Scientist: What surface does the binder cover on this target, a thioredoxin-like fold domain-containing protein from Nitrospirota?

The target sequence is MAIKRKIEIFTAGCPLCDAAIQLVNEIACPRCEVSVLDLREKGAMARARAIGVVSTPTVAADGRIIDCCKRGEVDRAALAAAGVGQP

The starting binder, a 71-residue minibinder, is SEGDIEYFGRITIEQMLTGPDREELAKLSEDEMRRVFRRRMKEQFARVMPISDARIEEFWEEFKRRRRARQ

Colleague: It covers the target's loop around L39 and R40, the helix bearing M45, A48 and R49, and the loop from V53 to T56, reaching out to R71. The binder's first helix supplies most of the contacts. All structures and binding effects here are computed rather than measured. Each variant is compared with the parent, the best design so far.

Scientist: What happens to binding when the binder carries I11V+T18Q+G19K?

Colleague: It is predicted to improve, so this becomes the parent. The smaller V11 keeps the target's V54 and S55 but lets go of L39. In the binder's loop, where T18 and G19 only grazed the target, Q18 hydrogen-bonds to its S55 and K19 lies against its R71. Longer side chains may help by reaching the surface, but no mutation can be credited alone.

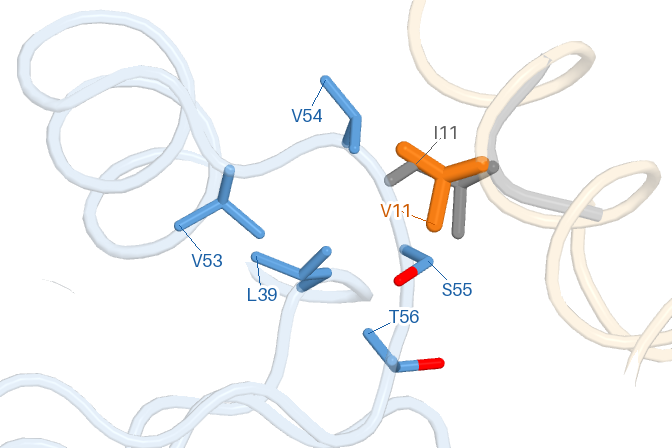
I11V near target L39, V54 and S55, with the old side chain gray, the new one orange and target residues blue. Dashes in these pictures mark polar contacts in a single prediction; a bond that most other predictions lack is treated as absent in the text.

Scientist: How does V11E affect the favourability of binding?

Colleague: The predicted favourability drops sharply, and no reliable complex emerges. Valine sits against the target's V54 and S55, where glutamate would probably bury a charge without a partner. V11 stays.

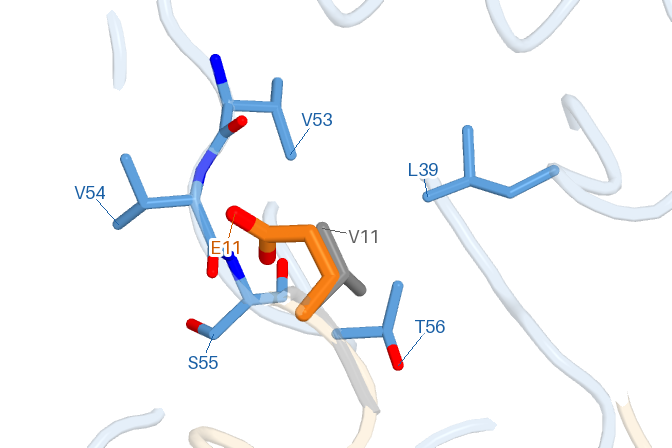
V11E laid onto the parent's pose, near target V54 and S55.

Scientist: Which binds more tightly, Y7F+K19A+R47F or the parent?

Colleague: The parent, by a wide predicted margin; the variant has no dependable pose. The binder's Y7 rests against the target's M45, A48, R49 and V53, and hydrogen-bonds to the V53 backbone. Phenylalanine lacks the hydroxyl for that, a plausible cost, though the side chains that lay near the target's R71 and R40 also change.

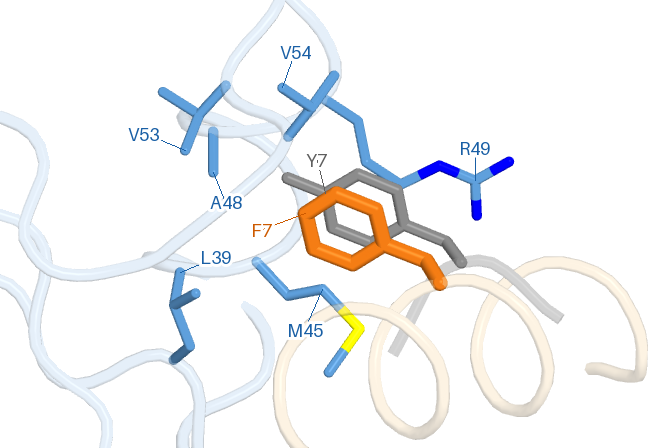
Y7F near target M45, A48, R49 and V53.

Scientist: How would F8L change the interaction?

Colleague: It would strengthen it greatly, the predictions say, and it is carried forward. F8 touched the target's L39, R40 and M45, while leucine touches only M45. Elsewhere, though, the binder's Q44 gains a hydrogen bond to the target's L39 backbone, and its R47 and V48 meet the target's E41. The smaller side chain may let that second part of the binder settle closer.

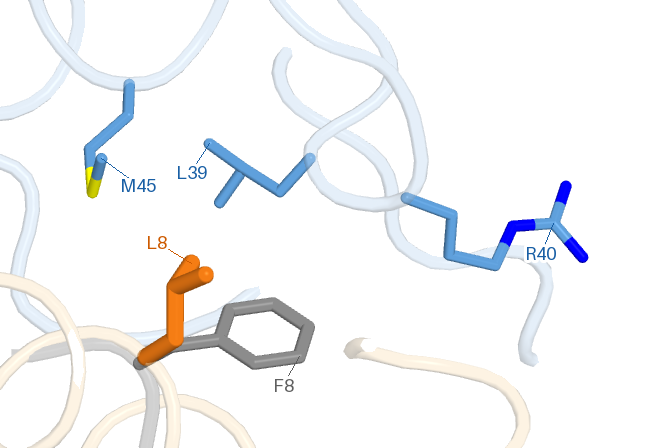
F8L near target L39, R40 and M45.

Scientist: What happens with E14Y+K19D+E43T?

Colleague: Predicted binding deteriorates badly, with no trustworthy placement. The binder's E14 lay against the target's S55, where a bulky ring may not fit. Binder K19 and E43 only brush the target in this parent, but both lose their original charge. Any of these could be responsible.

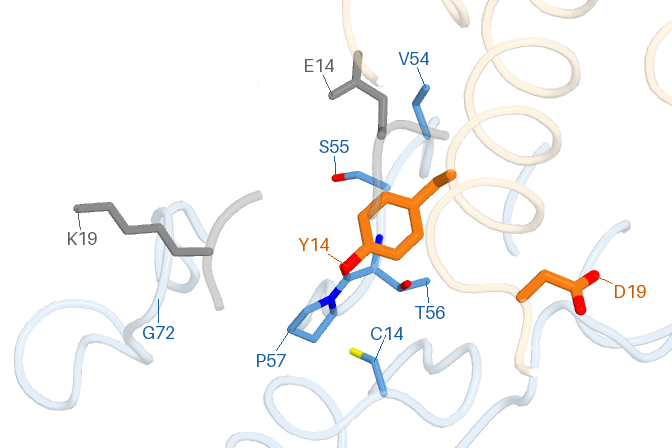
E14Y and K19D near target S55, T56 and G72.

Scientist: And how does D21L affect favourability?

Colleague: It goes down in the prediction, so D21 stays. Neither side chain, in the binder's second helix, makes lasting contact with the target, yet the binder's R47 loses its packing against target E41. Aspartate often stabilizes the start of a helix, but the contacts don't explain this result.

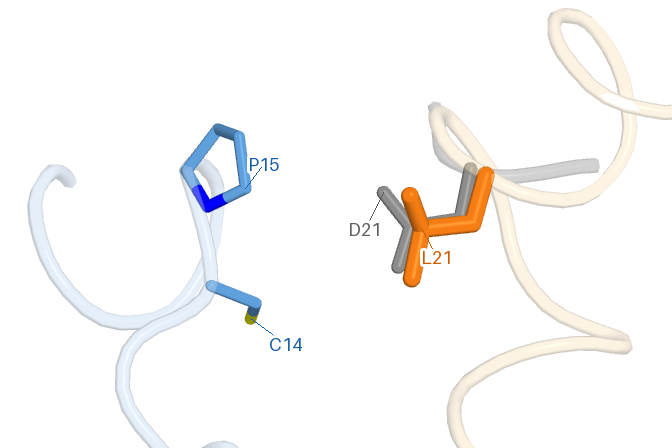
D21L with target C14 and P15.

Scientist: Which is tighter, L8F+Q15V+E23L or the parent?

Colleague: Neither; they look equivalent computationally, and the parent stays. F8 regains the target's L39 and R40, but the contacts that came with leucine, to the L39 backbone and E41, disappear. V15 rests on the target's T56, which Q15 only skimmed, and binder position 23 stays clear of the interface.

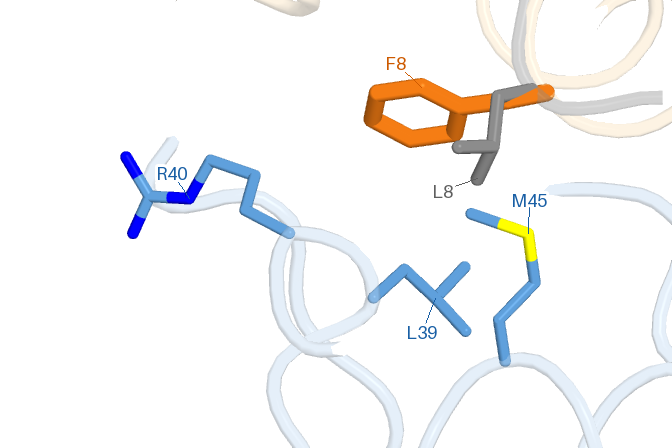
L8F near target L39, R40 and M45.

Scientist: How would just L8F+Q15V change things?

Colleague: Predicted binding likely wouldn't change, and again the parent stays. The same trade occurs, except that the binder's Q44 now bonds to the target's A12 backbone. So E23L seems to matter little here. Since leucine was much preferred at binder position 8, valine at 15 may be offsetting the return of phenylalanine.

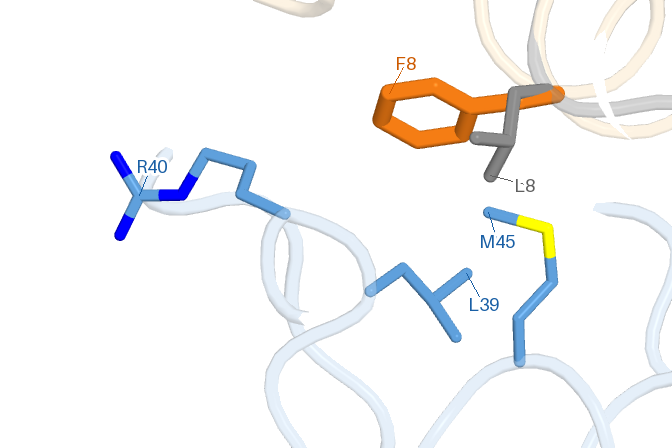
L8F alongside target L39, R40 and M45.

Scientist: What happens when the binder carries Y7D+Q15W+K19I?

Colleague: Binding is expected to suffer heavily, and the pose becomes uncertain. Aspartate cannot cover the target's M45 and A48 as the tyrosine ring does, and tryptophan may crowd the target's T56. Binder K19 had only light contacts to lose. These effects can't be separated.

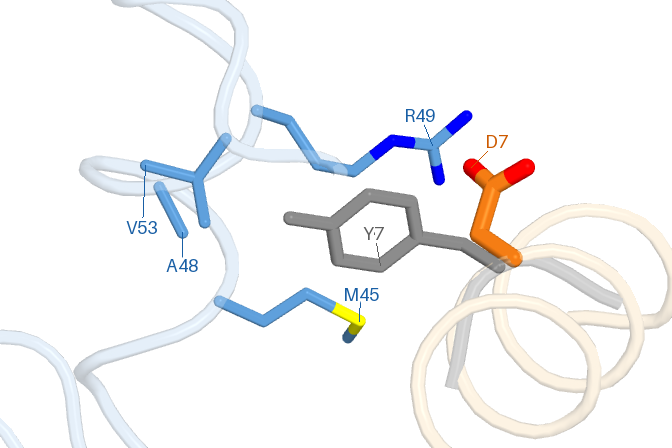
Y7D laid onto the parent's pose, near target M45, A48, R49 and V53.

Scientist: How is favourability affected by Y7V+V11S+Q44N?

Colleague: It falls steeply in the model, and the binder shifts. V7 touches the target's V54 in place of tyrosine's whole site. S11 trades packing for a hydrogen bond to target T56, and N44 leans on target R40 without reaching the L39 backbone. Smaller side chains probably no longer hold the original arrangement, despite the new contacts.

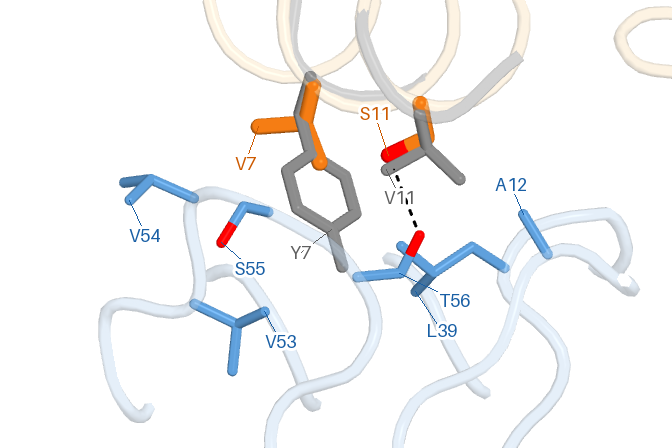
Y7V and V11S near target V53, V54 and T56, with the old binder laid onto the new pose.

Scientist: Between D21M+R47Y and the parent, which binds more tightly?

Colleague: The parent is predicted to, by far. Its R47 forms a salt bridge with the target's E41, whereas tyrosine merely grazes R40. The binder also loses Q44's backbone bond and V48's contact with E41, despite small gains around target L39 and T56. Losing the charge pair is a likely cause, but M21, though off the interface, removes an aspartate whose replacement already proved costly.

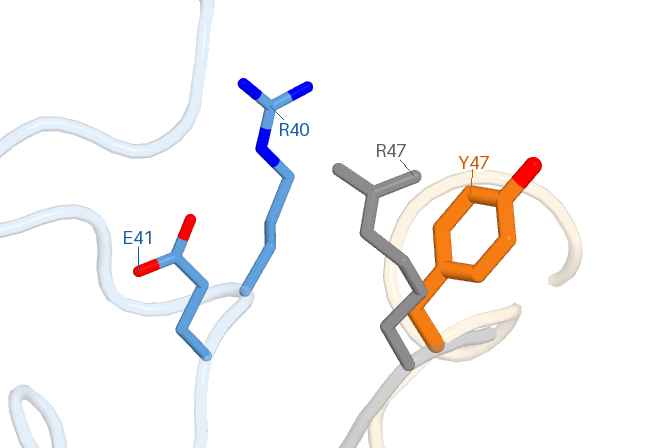
R47Y near target R40 and E41.

Scientist: How would L8I+R47P change the interaction?

Colleague: It would weaken it severely, by prediction, leaving no convincing complex. Proline gives up the salt bridge to the target's E41 and constrains the binder's loop. Isoleucine branches closer to the backbone than leucine and may fit the target's M45 less well. Either could matter.

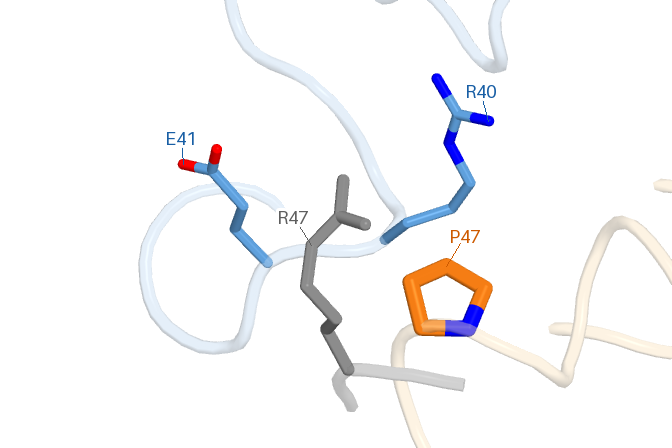
R47P near target R40 and E41.

Scientist: What does E43K do to binding?

Colleague: Modelled binding deteriorates a great deal. Both side chains, in the binder's third helix, only just reach the target's R40, but neighbouring binder Q44 loses its bond to the L39 backbone. Putting a positive charge in place of a negative one near arginine probably creates repulsion, even with little contact. E43 stays.

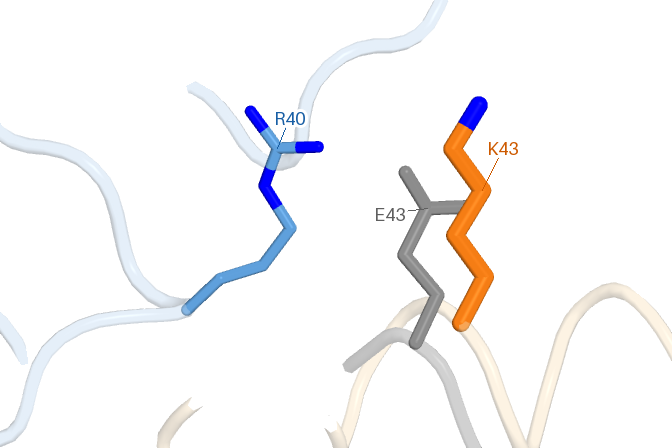
E43K near target R40.

Scientist: How does favourability respond to T12V+Q15V+E23L?

Colleague: The computed favourability goes up, making this the new parent. V15 settles against the target's S55 and T56, where glutamine had only glancing contact, and a compact nonpolar group plausibly suits threonine's methyl. Binder positions 12 and 23 have no sustained target contact before or after. That points to Q15V, without isolating it.

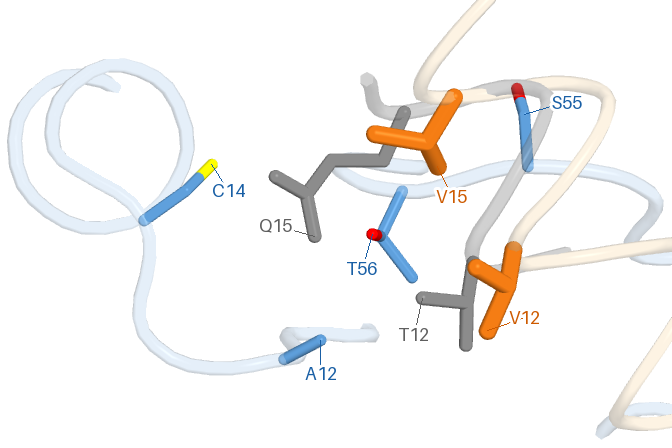
Q15V and T12V near target A12, C14, S55 and T56.

Scientist: Which binds more tightly, Q44M+R66L or the parent?

Colleague: The variant, according to the prediction, and it takes over as parent. Glutamine's hydrogen bond to the target's L39 backbone gives way to methionine lying across L39 and R40. Flexible nonpolar packing may be worth more there, even though binder V11 loses target V54. Position 66, in the binder's fourth helix, stays off the target, but an indirect contribution is possible.

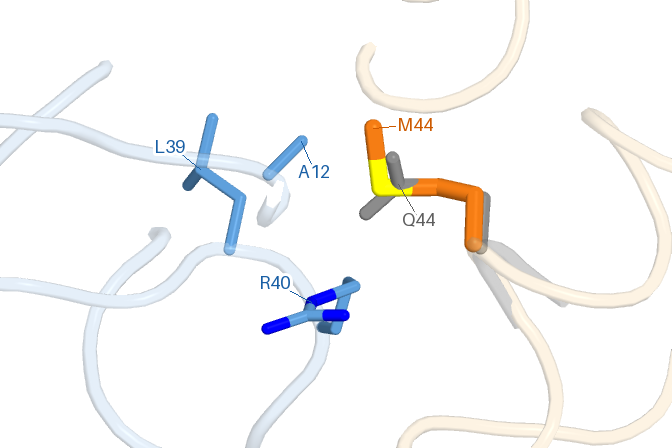
Q44M near target A12, L39 and R40.

Scientist: How would Y7I+Q18R change the interaction?

Colleague: It is expected to weaken it greatly. I7 keeps the target's M45 but loses R49 and the V53 backbone bond. R18 reaches further than glutamine, to the target's L16 and T56 backbone, while binder V15 leaves S55 and T56 and binder K19 leaves R71. The new contacts apparently don't repay those losses.

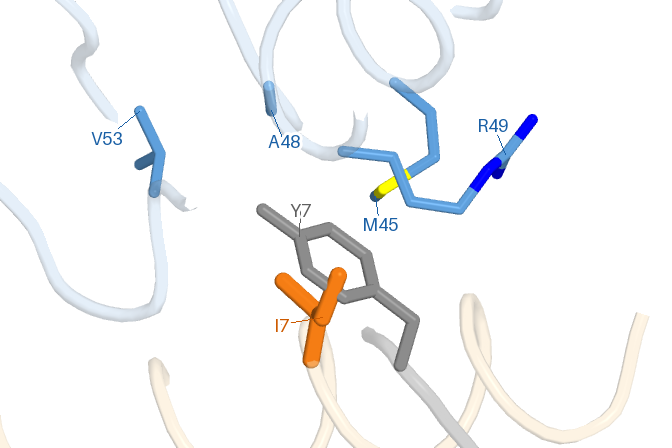
Y7I near target M45, A48, R49 and V53.

Scientist: What happens to binding with D4K+L8Y?

Colleague: It is predicted to get much worse, with no credible pose. The binder's D4 touches the target's M45 and forms a salt bridge with R49, which lysine would probably repel. Tyrosine also puts a ring back at binder position 8, where leucine alone outdid phenylalanine. Both may contribute.

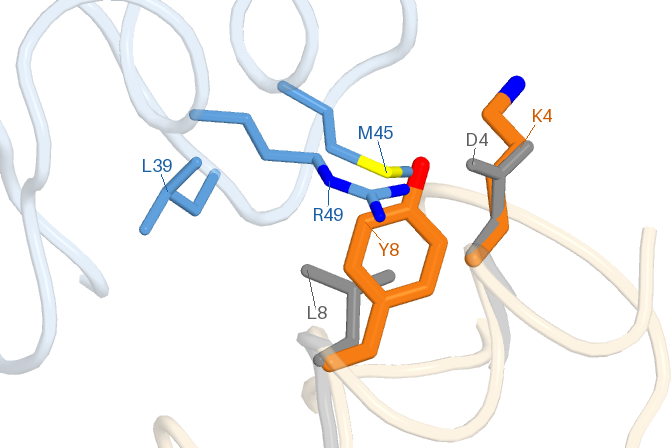
L8Y and D4K laid onto the parent's pose, near target L39, M45 and R49.

Scientist: How is favourability affected by V15H+Q18A+M44Q?

Colleague: It goes well down in the prediction, so the parent stays. H15 touches the target's C14 and bonds to its T56 backbone, Q44 recovers the bond to its L39 backbone, and A18 loses glutamine's faint contact. Binder P20 and M49 pick up contacts too. Still, the packing of V15 and M44 is gone, and hydrogen bonds seem a poor exchange, perhaps because those polar groups must first shed water.

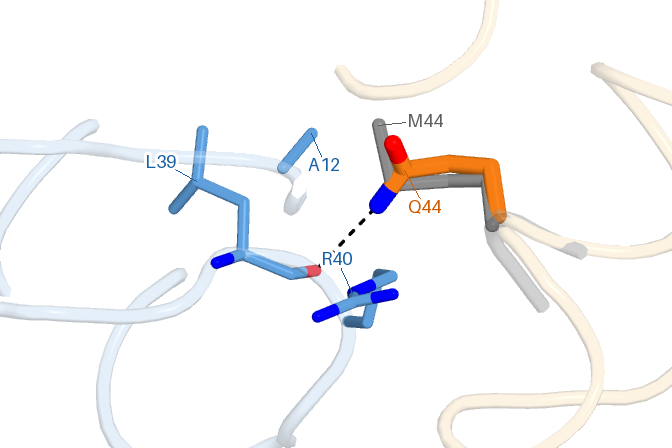
M44Q near target A12, L39 and R40.

Scientist: Which design comes out best overall?

Colleague: The one carrying F8L+I11V+T12V+Q15V+T18Q+G19K+E23L+Q44M+R66L. It is predicted to bind far better than the start, with a confidently modelled interface.

Its sequence is SEGDIEYLGRVVIEVMLQKPDRLELAKLSEDEMRRVFRRRMKEMFARVMPISDARIEEFWEEFKRLRRARQ

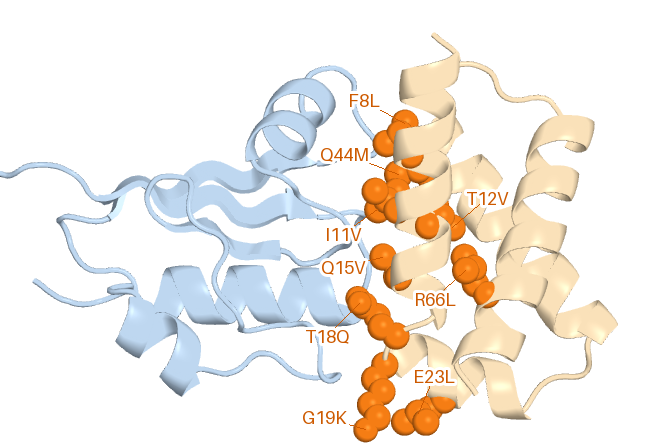
The final complex, with the target pale blue, the binder pale orange and side chains that differ from the start as orange spheres.

Scientist: So what does this target want from a binder?

Colleague: On the binder's first helix, the predictions favor an acid at 4 facing the target's R49, tyrosine at 7 spanning M45 and R49 and bonding to the V53 backbone, and leucine at 8 against M45. Compact valines at 11 and 15 suit the target's S55 and T56. Beyond that helix, binder K19 and P20 meet target R71 and L16. Across the target's L39, R40 and E41, the predictions favor binder methionine at 44, arginine at 47 for the salt bridge to E41, and valine at 48.

Single mutations argue against phenylalanine at binder position 8, glutamate at 11, leucine at 21 and lysine at 43. Replacing the binder's D4, Y7 or R47 also looks risky, though that evidence comes only from combined mutations. Extra hydrogen bonds don't appear to make up for losing well-fitted nonpolar contact.